Minibinder design against a Eubacteriales DUF1273 domain-containing protein

The binder covers a surface of this Eubacteriales DUF1273 domain-containing protein made up of an exposed strand edge, a neighboring helix and several loops. The starting design, 77 residues long, pairs a strand with that edge and lays a helix alongside it. All structures and binding effects here are computed estimates, and none has been tested at the bench.

Target sequence: MTERTCCVTGHREIPADKWEETRRALALEIDRAIEDGYVCFLSGFAEGADMLFASLVLERAKTNPEIRLEAAIPFRGRIQTLQRKPETTDLLNGCAEVHVLSKRYSPGVYSHRNRFMIGRSQRVLAIYDGRQSGGTFSTIQMALKFGRELRIIATGDLDALPQPSPSARRN

Starting binder: DDDDDDDDDDEEEEQEEFPAFYGENGGLIDDEMLDELEELLSLNFTVVADDPGIVRRIRIQMVLMRLFNLLRALRRQ

Here is the predicted structure of the unmutated complex.
Amino acid sequence: MTERTCCVTGHREIPADKWEETRRALALEIDRAIEDGYVCFLSGFAEGADMLFASLVLERAKTNPEIRLEAAIPFRGRIQTLQRKPETTDLLNGCAEVHVLSKRYSPGVYSHRNRFMIGRSQRVLAIYDGRQSGGTFSTIQMALKFGRELRIIATGDLDALPQPSPSARRN
Amino acid sequence: DDDDDDDDDDEEEEQEEFPAFYGENGGLIDDEMLDELEELLSLNFTVVADDPGIVRRIRIQMVLMRLFNLLRALRRQ
């Protein structure tokens, strides 16, 4: 790790009634990281939280040349998918670096991408609704395991989360 | 239906099975004990929320999940 890097994890969907609140909280945490000396901001370019983070970082990079957005892409084919939309293409073109972590899809490429992001980062911003399953929850647990500084932006109604049935889904 | 972040079919990753920490967890744990557990477990996190109940709920969840993962790691040795 050569520079102070802050990455993001979060859900692919942000509820519409929580969108502006979430945007403000994430913008404040990005500004906090900048004030704390973070210069590299790493997004996995998934829908939702990752795209919002990328957009907010690029806004700051327009007036602060020390701030850089980077992408962590799980496999090459994902680039073509992202390039189907002008808005995500513009975000990719704004990246100082695009890390493509595998030539093609295989089971585990997203987990590998998440491990790469946590491994490079000293701070992790998580947009998290309290669910105890899924990629965001798994990435939060990885950040805790590796001792990264984790800042959790809580969304959703944590008191109403249902009990999942993971064995039924796997069968 | 709150598993929408898992409905990405092109993300076929292996998921570790985690126990569900739903409902009232650690209702007997006060804030001082949470602070001590987080320090003992070397947890480095902050919950950004206005509602102290949400903050407390997530703090307990992180402590319990970390304890569970440490116990699993000890059994593998």

Each round makes replacements in the best design so far and is judged against it. Residues numbered above 77 belong to the target, and lower numbers are the binder's unless marked otherwise.

Round 1. D5E, D8T and M65Y change two aspartates near target Arg12, with which Asp8 forms a salt bridge, and a helix methionine resting on Phe137 and Gln141. The variant's affinity probably stays level with the start, which is retained. The binder shifts and loses the salt bridge, while Tyr65 keeps both packing partners, suggesting that this site has room for a ring.

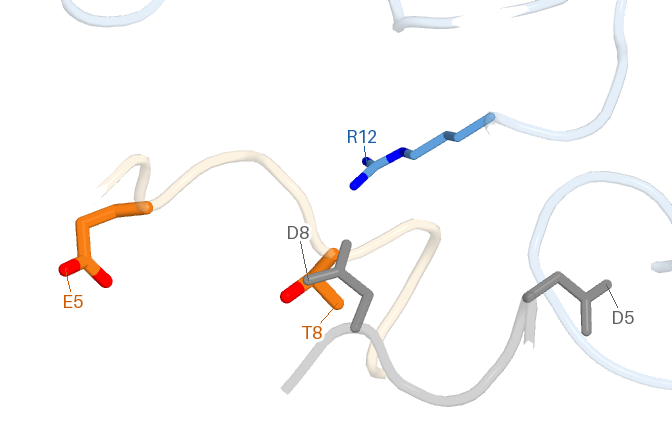
D5E and D8T near target Arg12, with old side chains gray, new ones orange and target residues blue. In every panel, a dashed line is a polar contact in that particular model; a bond that most other predictions lack is treated as absent in the text.

Round 2. E11D and E13Q alter the first helix, where Glu11 grazes Tyr110 and Glu13 has no lasting partner, and L43N alters a loop leucine that brushes Leu144. The set is likely a large setback and is dropped. The binder moves, and none of the new residues holds a contact. Losing such faint contacts does not explain so large a fall.

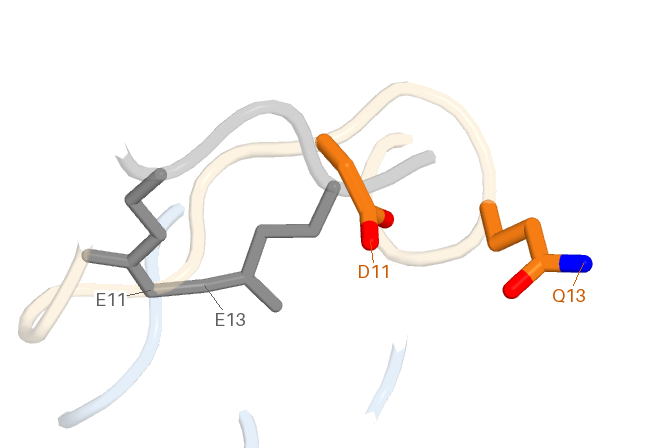
E11D and E13Q, with the old binder laid onto the new pose.

Round 3. D2Q changes a free tail residue, and M62A shortens a helix side chain nestled against Ile140, Leu144 and Ile152. It would seem that the pair leaves affinity lower, and it is discarded. Ala62 only just reaches Leu144, although binder Phe18 meets Gln141 in the shifted pose. Alanine presumably leaves the hydrophobic patch underfilled.

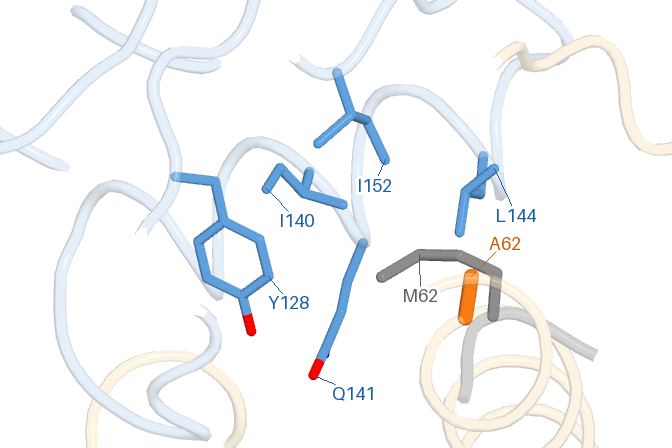
M62A beside target Ile140, Leu144 and Ile152.

Round 4. E11R reverses a charge near Tyr110, and V48G replaces a strand valine that lies against Ile152 and Ile153 and forms backbone hydrogen bonds with Ile152 and Ala154. Affinity probably sinks far below the best design so far, and neither is kept. The variant cannot be placed reliably on the target. Glycine may undermine the strand pairing by adding flexibility and removing packing, though Arg11 could contribute.

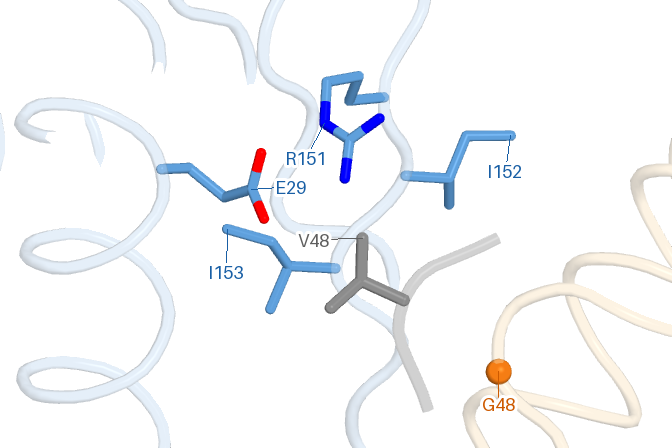
V48G laid onto the earlier pose, near target Glu29, Arg151, Ile152 and Ile153.

Round 5. E11K and E17D replace first-helix glutamates that skim Tyr110 and Pro166, respectively. The pair is likely a wash and is not adopted. The pose shifts, and neither new residue engages the target, which may be why even a charge reversal is tolerated.

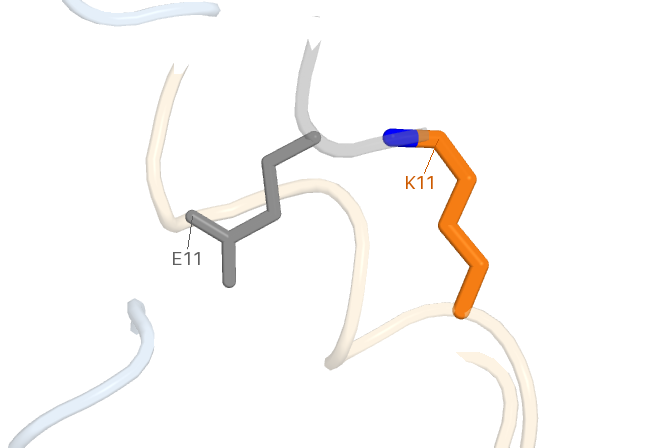
E11K, with the old binder laid onto the new pose.

Round 6. D4Y, L43W and M62I replace an unengaged tail aspartate, the loop leucine near Leu144 and the methionine on the hydrophobic patch. They appear to leave predicted affinity much lower and are dropped. In the altered pose, Tyr4 grazes target Arg12 and Glu47, Trp43 finds no partner, and Ile62 keeps Leu144 and Ile152 but loses Ile140. Branched isoleucine may lack methionine's reach, but its effect is not isolated.

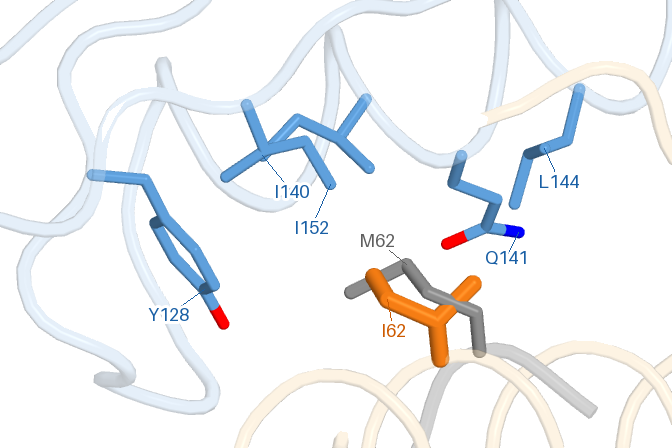
M62I beside target Ile140, Leu144 and Ile152.

Round 7. V48I enlarges the strand valine on Ile152 and Ile153, and N69Q lengthens a helix residue that scarcely reaches Gln141. Affinity probably rises above the best design so far, and both are carried forward. As the binder resettles, Ile48 keeps the strand pairing and adds target Glu29, while Gln69 hydrogen bonds to the Gln141 backbone and leans on Lys145. The extra carbon plausibly improves reach at either site or both.

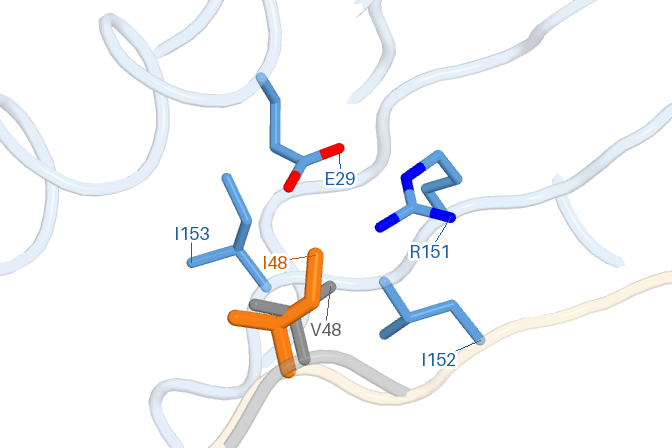
V48I among target Glu29, Arg151, Ile152 and Ile153.

Round 8. P19R, I54M and M65L change three helix residues: Pro19 brushes Gln132, Ile54 rests on Leu158, and Met65 covers Phe137, Gln141 and Leu144. The set is likely an improvement and is kept. The pose shifts, Arg19 bonds to the Gln132 backbone, and Leu65 retains its predecessor's partners. Met54 stretches across Ala154, Gly156, Asp157 and Leu161. That broader packing could explain the gain, as could removing a proline from a helix.

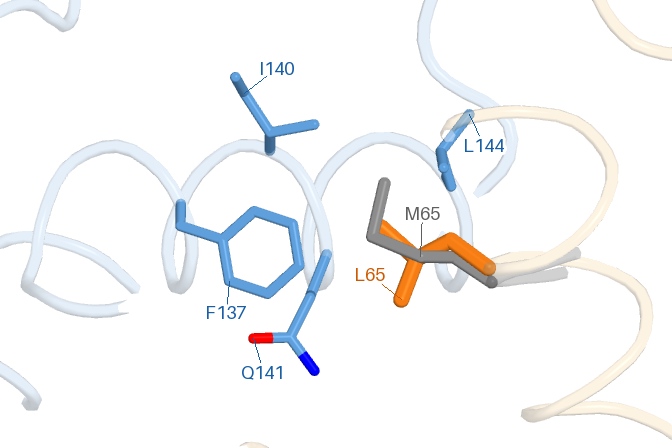
M65L against target Phe137, Gln141 and Leu144.

Round 9. D3N, D8H and V47R replace lightly engaged residues: in the tail, Asp3 grazes target Arg12 and Asp8 is now free, while strand residue Val47 skims Ile152. It would seem that they leave affinity lower, so they are set aside. Asn3 brushes Arg113, Asn114 and Gly135, His8 stays free, and Arg47 gains nothing. The contacts explain little, though losing valine's preference for strands may matter.

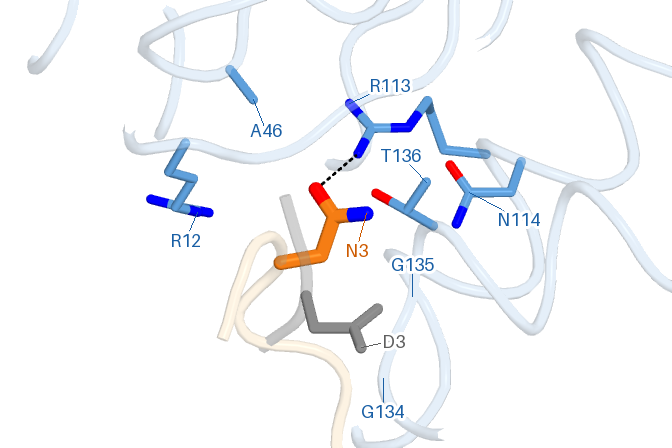
D3N near target Arg12, Arg113, Asn114 and Gly135.

Round 10. E14D and G27A alter first-helix residues in faint contact with Gln141 and Pro164, respectively, and F45M replaces a strand ring lying on Leu150. Affinity probably stays level, and the best design so far stands. Asp14 loses touch, Ala27 settles on Pro164, and Met45 turns to Ile152. These small exchanges may balance out.

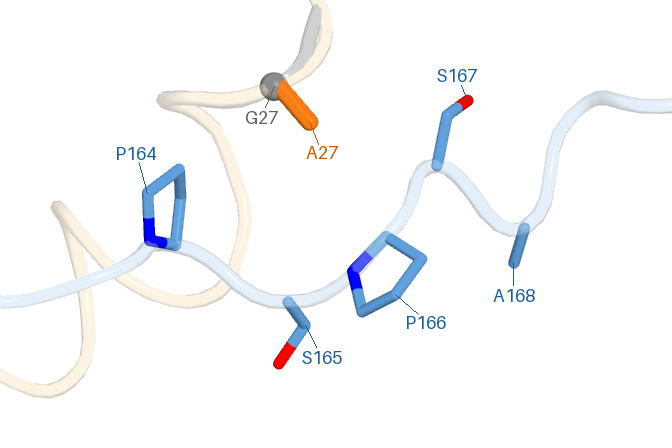
G27A beside target Pro164, Ser165 and Pro166.

Round 11. G27I and G53V replace helix glycines that skim Pro164 and Leu158, respectively, and L65E puts a charge where leucine covers Phe137, Gln141 and Leu144. The set is likely a setback and is dropped. Ile27 has no steady partner, Val53 meets Leu158, and Glu65 keeps its packing and bonds to Gln141. The pose shifts, and binder Gln15 loses its bonds to Gln141 and Gly134. A carboxylate between hydrophobic side chains may cost more than its hydrogen bond returns, though the glycine replacements could share the blame.

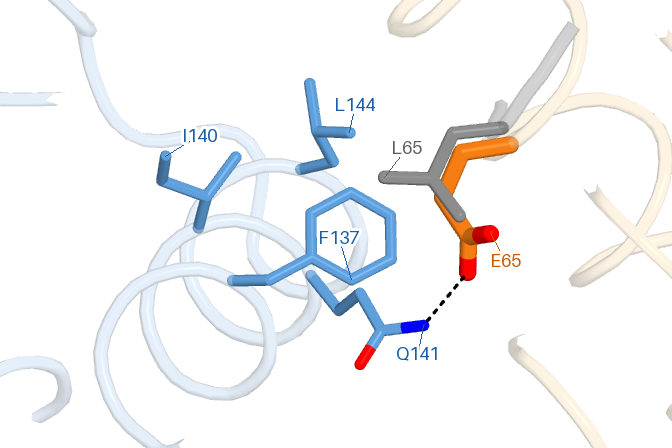
L65E against target Phe137, Gln141 and Leu144.

Round 12. F45V shrinks the strand residue on Leu150, and G53A adds a methyl where glycine grazes Leu158. Predicted affinity seems to remain where it was, and neither is adopted. Val45 still reaches Leu150 and Ala53 sits against Leu158, so position 45 apparently needs no aromatic ring.

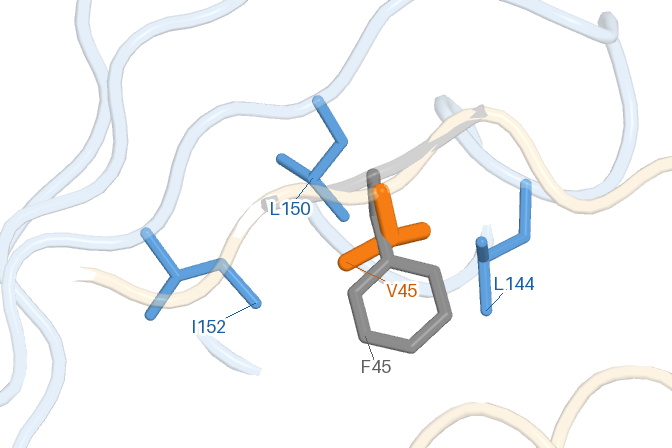
F45V near target Leu144, Leu150 and Ile152.

Round 13. D4S, I48P and Q69D replace a tail residue brushing Tyr110, the strand isoleucine paired with Ile152 and Ala154, and the glutamine touching Gln141 and Lys145. Affinity probably falls far below the best design so far, and the set is discarded. No dependable binding pose emerges. Proline is the leading suspect because it lacks the backbone NH used in strand pairing, although the shorter Asp69 may also hurt.

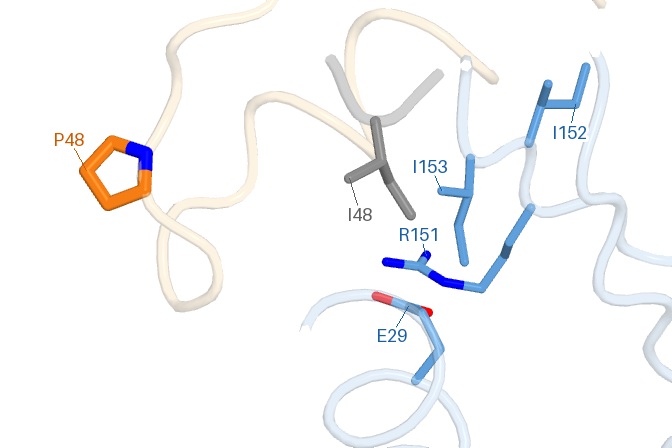
I48P laid onto the earlier pose, near target Glu29, Arg151, Ile152 and Ile153.

Round 14. Q15D, R19A and R57A shorten three helix residues. Gln15 touches Ser133 and Phe137 and bonds to Gly134 and Gln141, Arg19 bonds to Gln132, and Arg57 lies along Leu158 and Leu161. The set is likely a wash and is not kept. Asp15 retains only Phe137, and the alanines hardly reach their former partners. The lost hydrogen bonds may offer little over bonds to water.

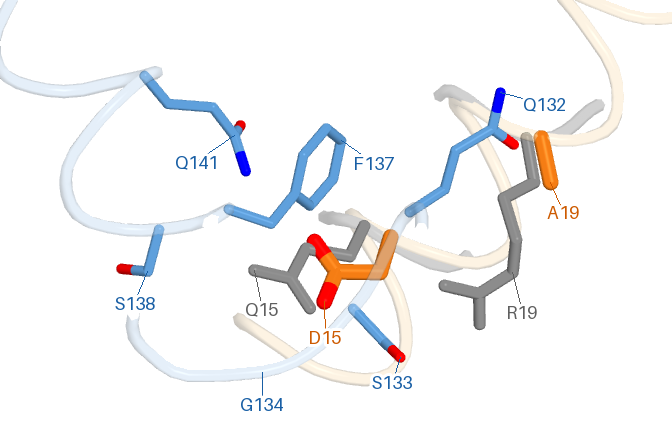
Q15D and R19A near target Gln132, Gly134, Phe137 and Gln141.

Round 15. L43P, Q61I and L65M change the loop leucine near Leu144, a helix glutamine bonded to Tyr128, Gly130 and Gln132, and the leucine over Phe137, Gln141 and Leu144. It would seem that affinity stays where it was, so the best design so far is unchanged. Pro43 and Met65 keep the old contacts, while Ile61 rests on Gly130 and Phe137. New packing may offset the missing hydrogen bonds.

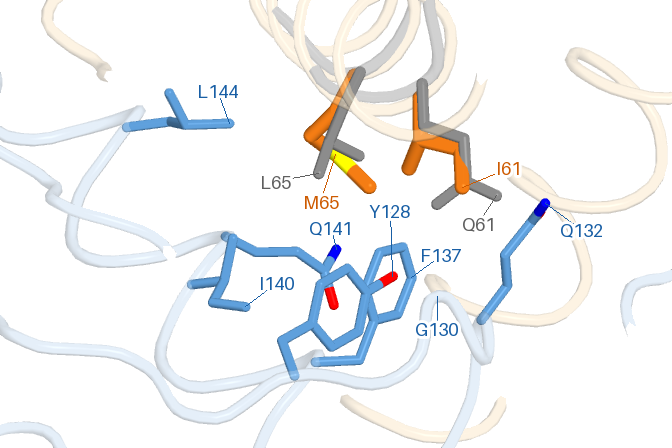
Q61I and L65M near target Tyr128, Gly130, Phe137 and Leu144.

Round 16. D8Y, R19N and G23H replace a free tail aspartate, the arginine bonded to Gln132, and a helix glycine whose backbone bonds to Ser165. Affinity probably holds level, and the set is not carried forward. Tyr8 lies against Ser111, Gly135 and Ser138 and bonds to Asn114, while Asn19 and His23 bond to their predecessors' partners. Binder Tyr22 loses Pro162 and Met54 loses Asp157, perhaps canceling the gains.

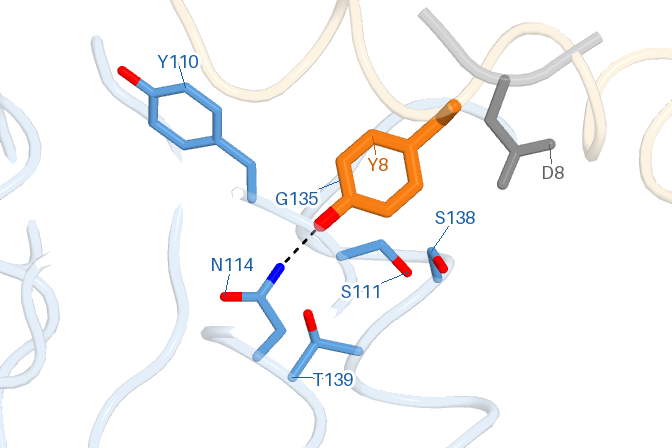
D8Y near target Ser111, Asn114, Gly135 and Ser138, with the old binder laid onto the new pose.

Round 17. D7I replaces a tail aspartate touching Pro107 and Gly108. In the first helix, Y22F removes the hydroxyl from a ring lying on Gln132 and Pro162 through Pro164, and G26S enlarges a glycine grazing Pro164. The set is likely an improvement and is kept. Ile7 meets Gly134, Phe22 retains Gln132 and Pro162, and Ser26 rests on Pro164. Binder Asp3 and Asp4 gain hydrogen bonds to target Arg12 and His11, respectively. A better-seated tail may be responsible, but no single replacement can be credited.

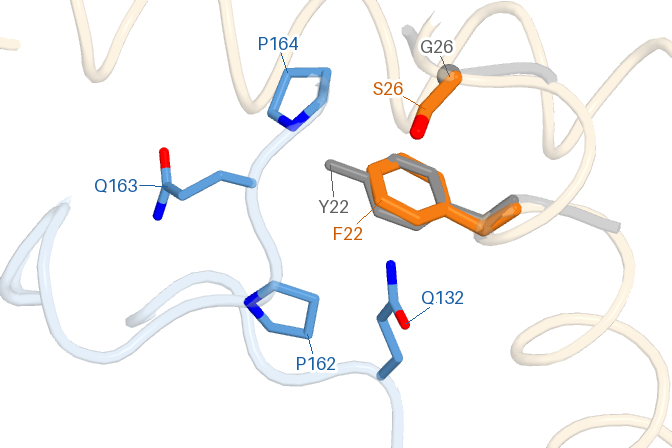
Y22F and G26S beside target Gln132, Pro162, Gln163 and Pro164.

The best design overall comes from round 17 and is predicted to bind far better than the start. It carries D7I, P19R, Y22F, G26S, V48I, I54M, M65L and N69Q.

Final binder: DDDDDDIDDDEEEEQEEFRAFFGENSGLIDDEMLDELEELLSLNFTVIADDPGMVRRIRIQMVLLRLFQLLRALRRQ

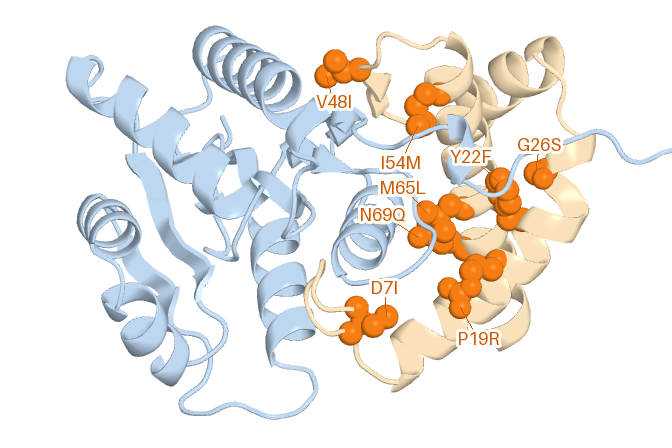
The final complex, with the target pale blue, the binder pale orange and side chains that differ from the start as orange spheres.

The predictions favor a binder whose residues 44, 46 and 48 pair through their backbones with target Leu150, Ile152 and Ala154, with a branched hydrophobic side chain such as isoleucine at 48. On the adjoining helix they favor methionine at 62 to span Ile140, Leu144 and Ile152, and an uncharged, largely hydrophobic residue at 65. The long reach of Met54 and Gln69 also looks useful, though each arrives alongside other replacements. In the final model, the acidic tail forms salt bridges with target Arg12, Arg113 and Arg131.

Positions 15, 19, 45, 57 and 61 appear more forgiving. The predictions argue against glycine or proline at 48, alanine or isoleucine at 62 and glutamate at 65, and less clearly against asparagine or tryptophan at 43, although none of these is tested alone.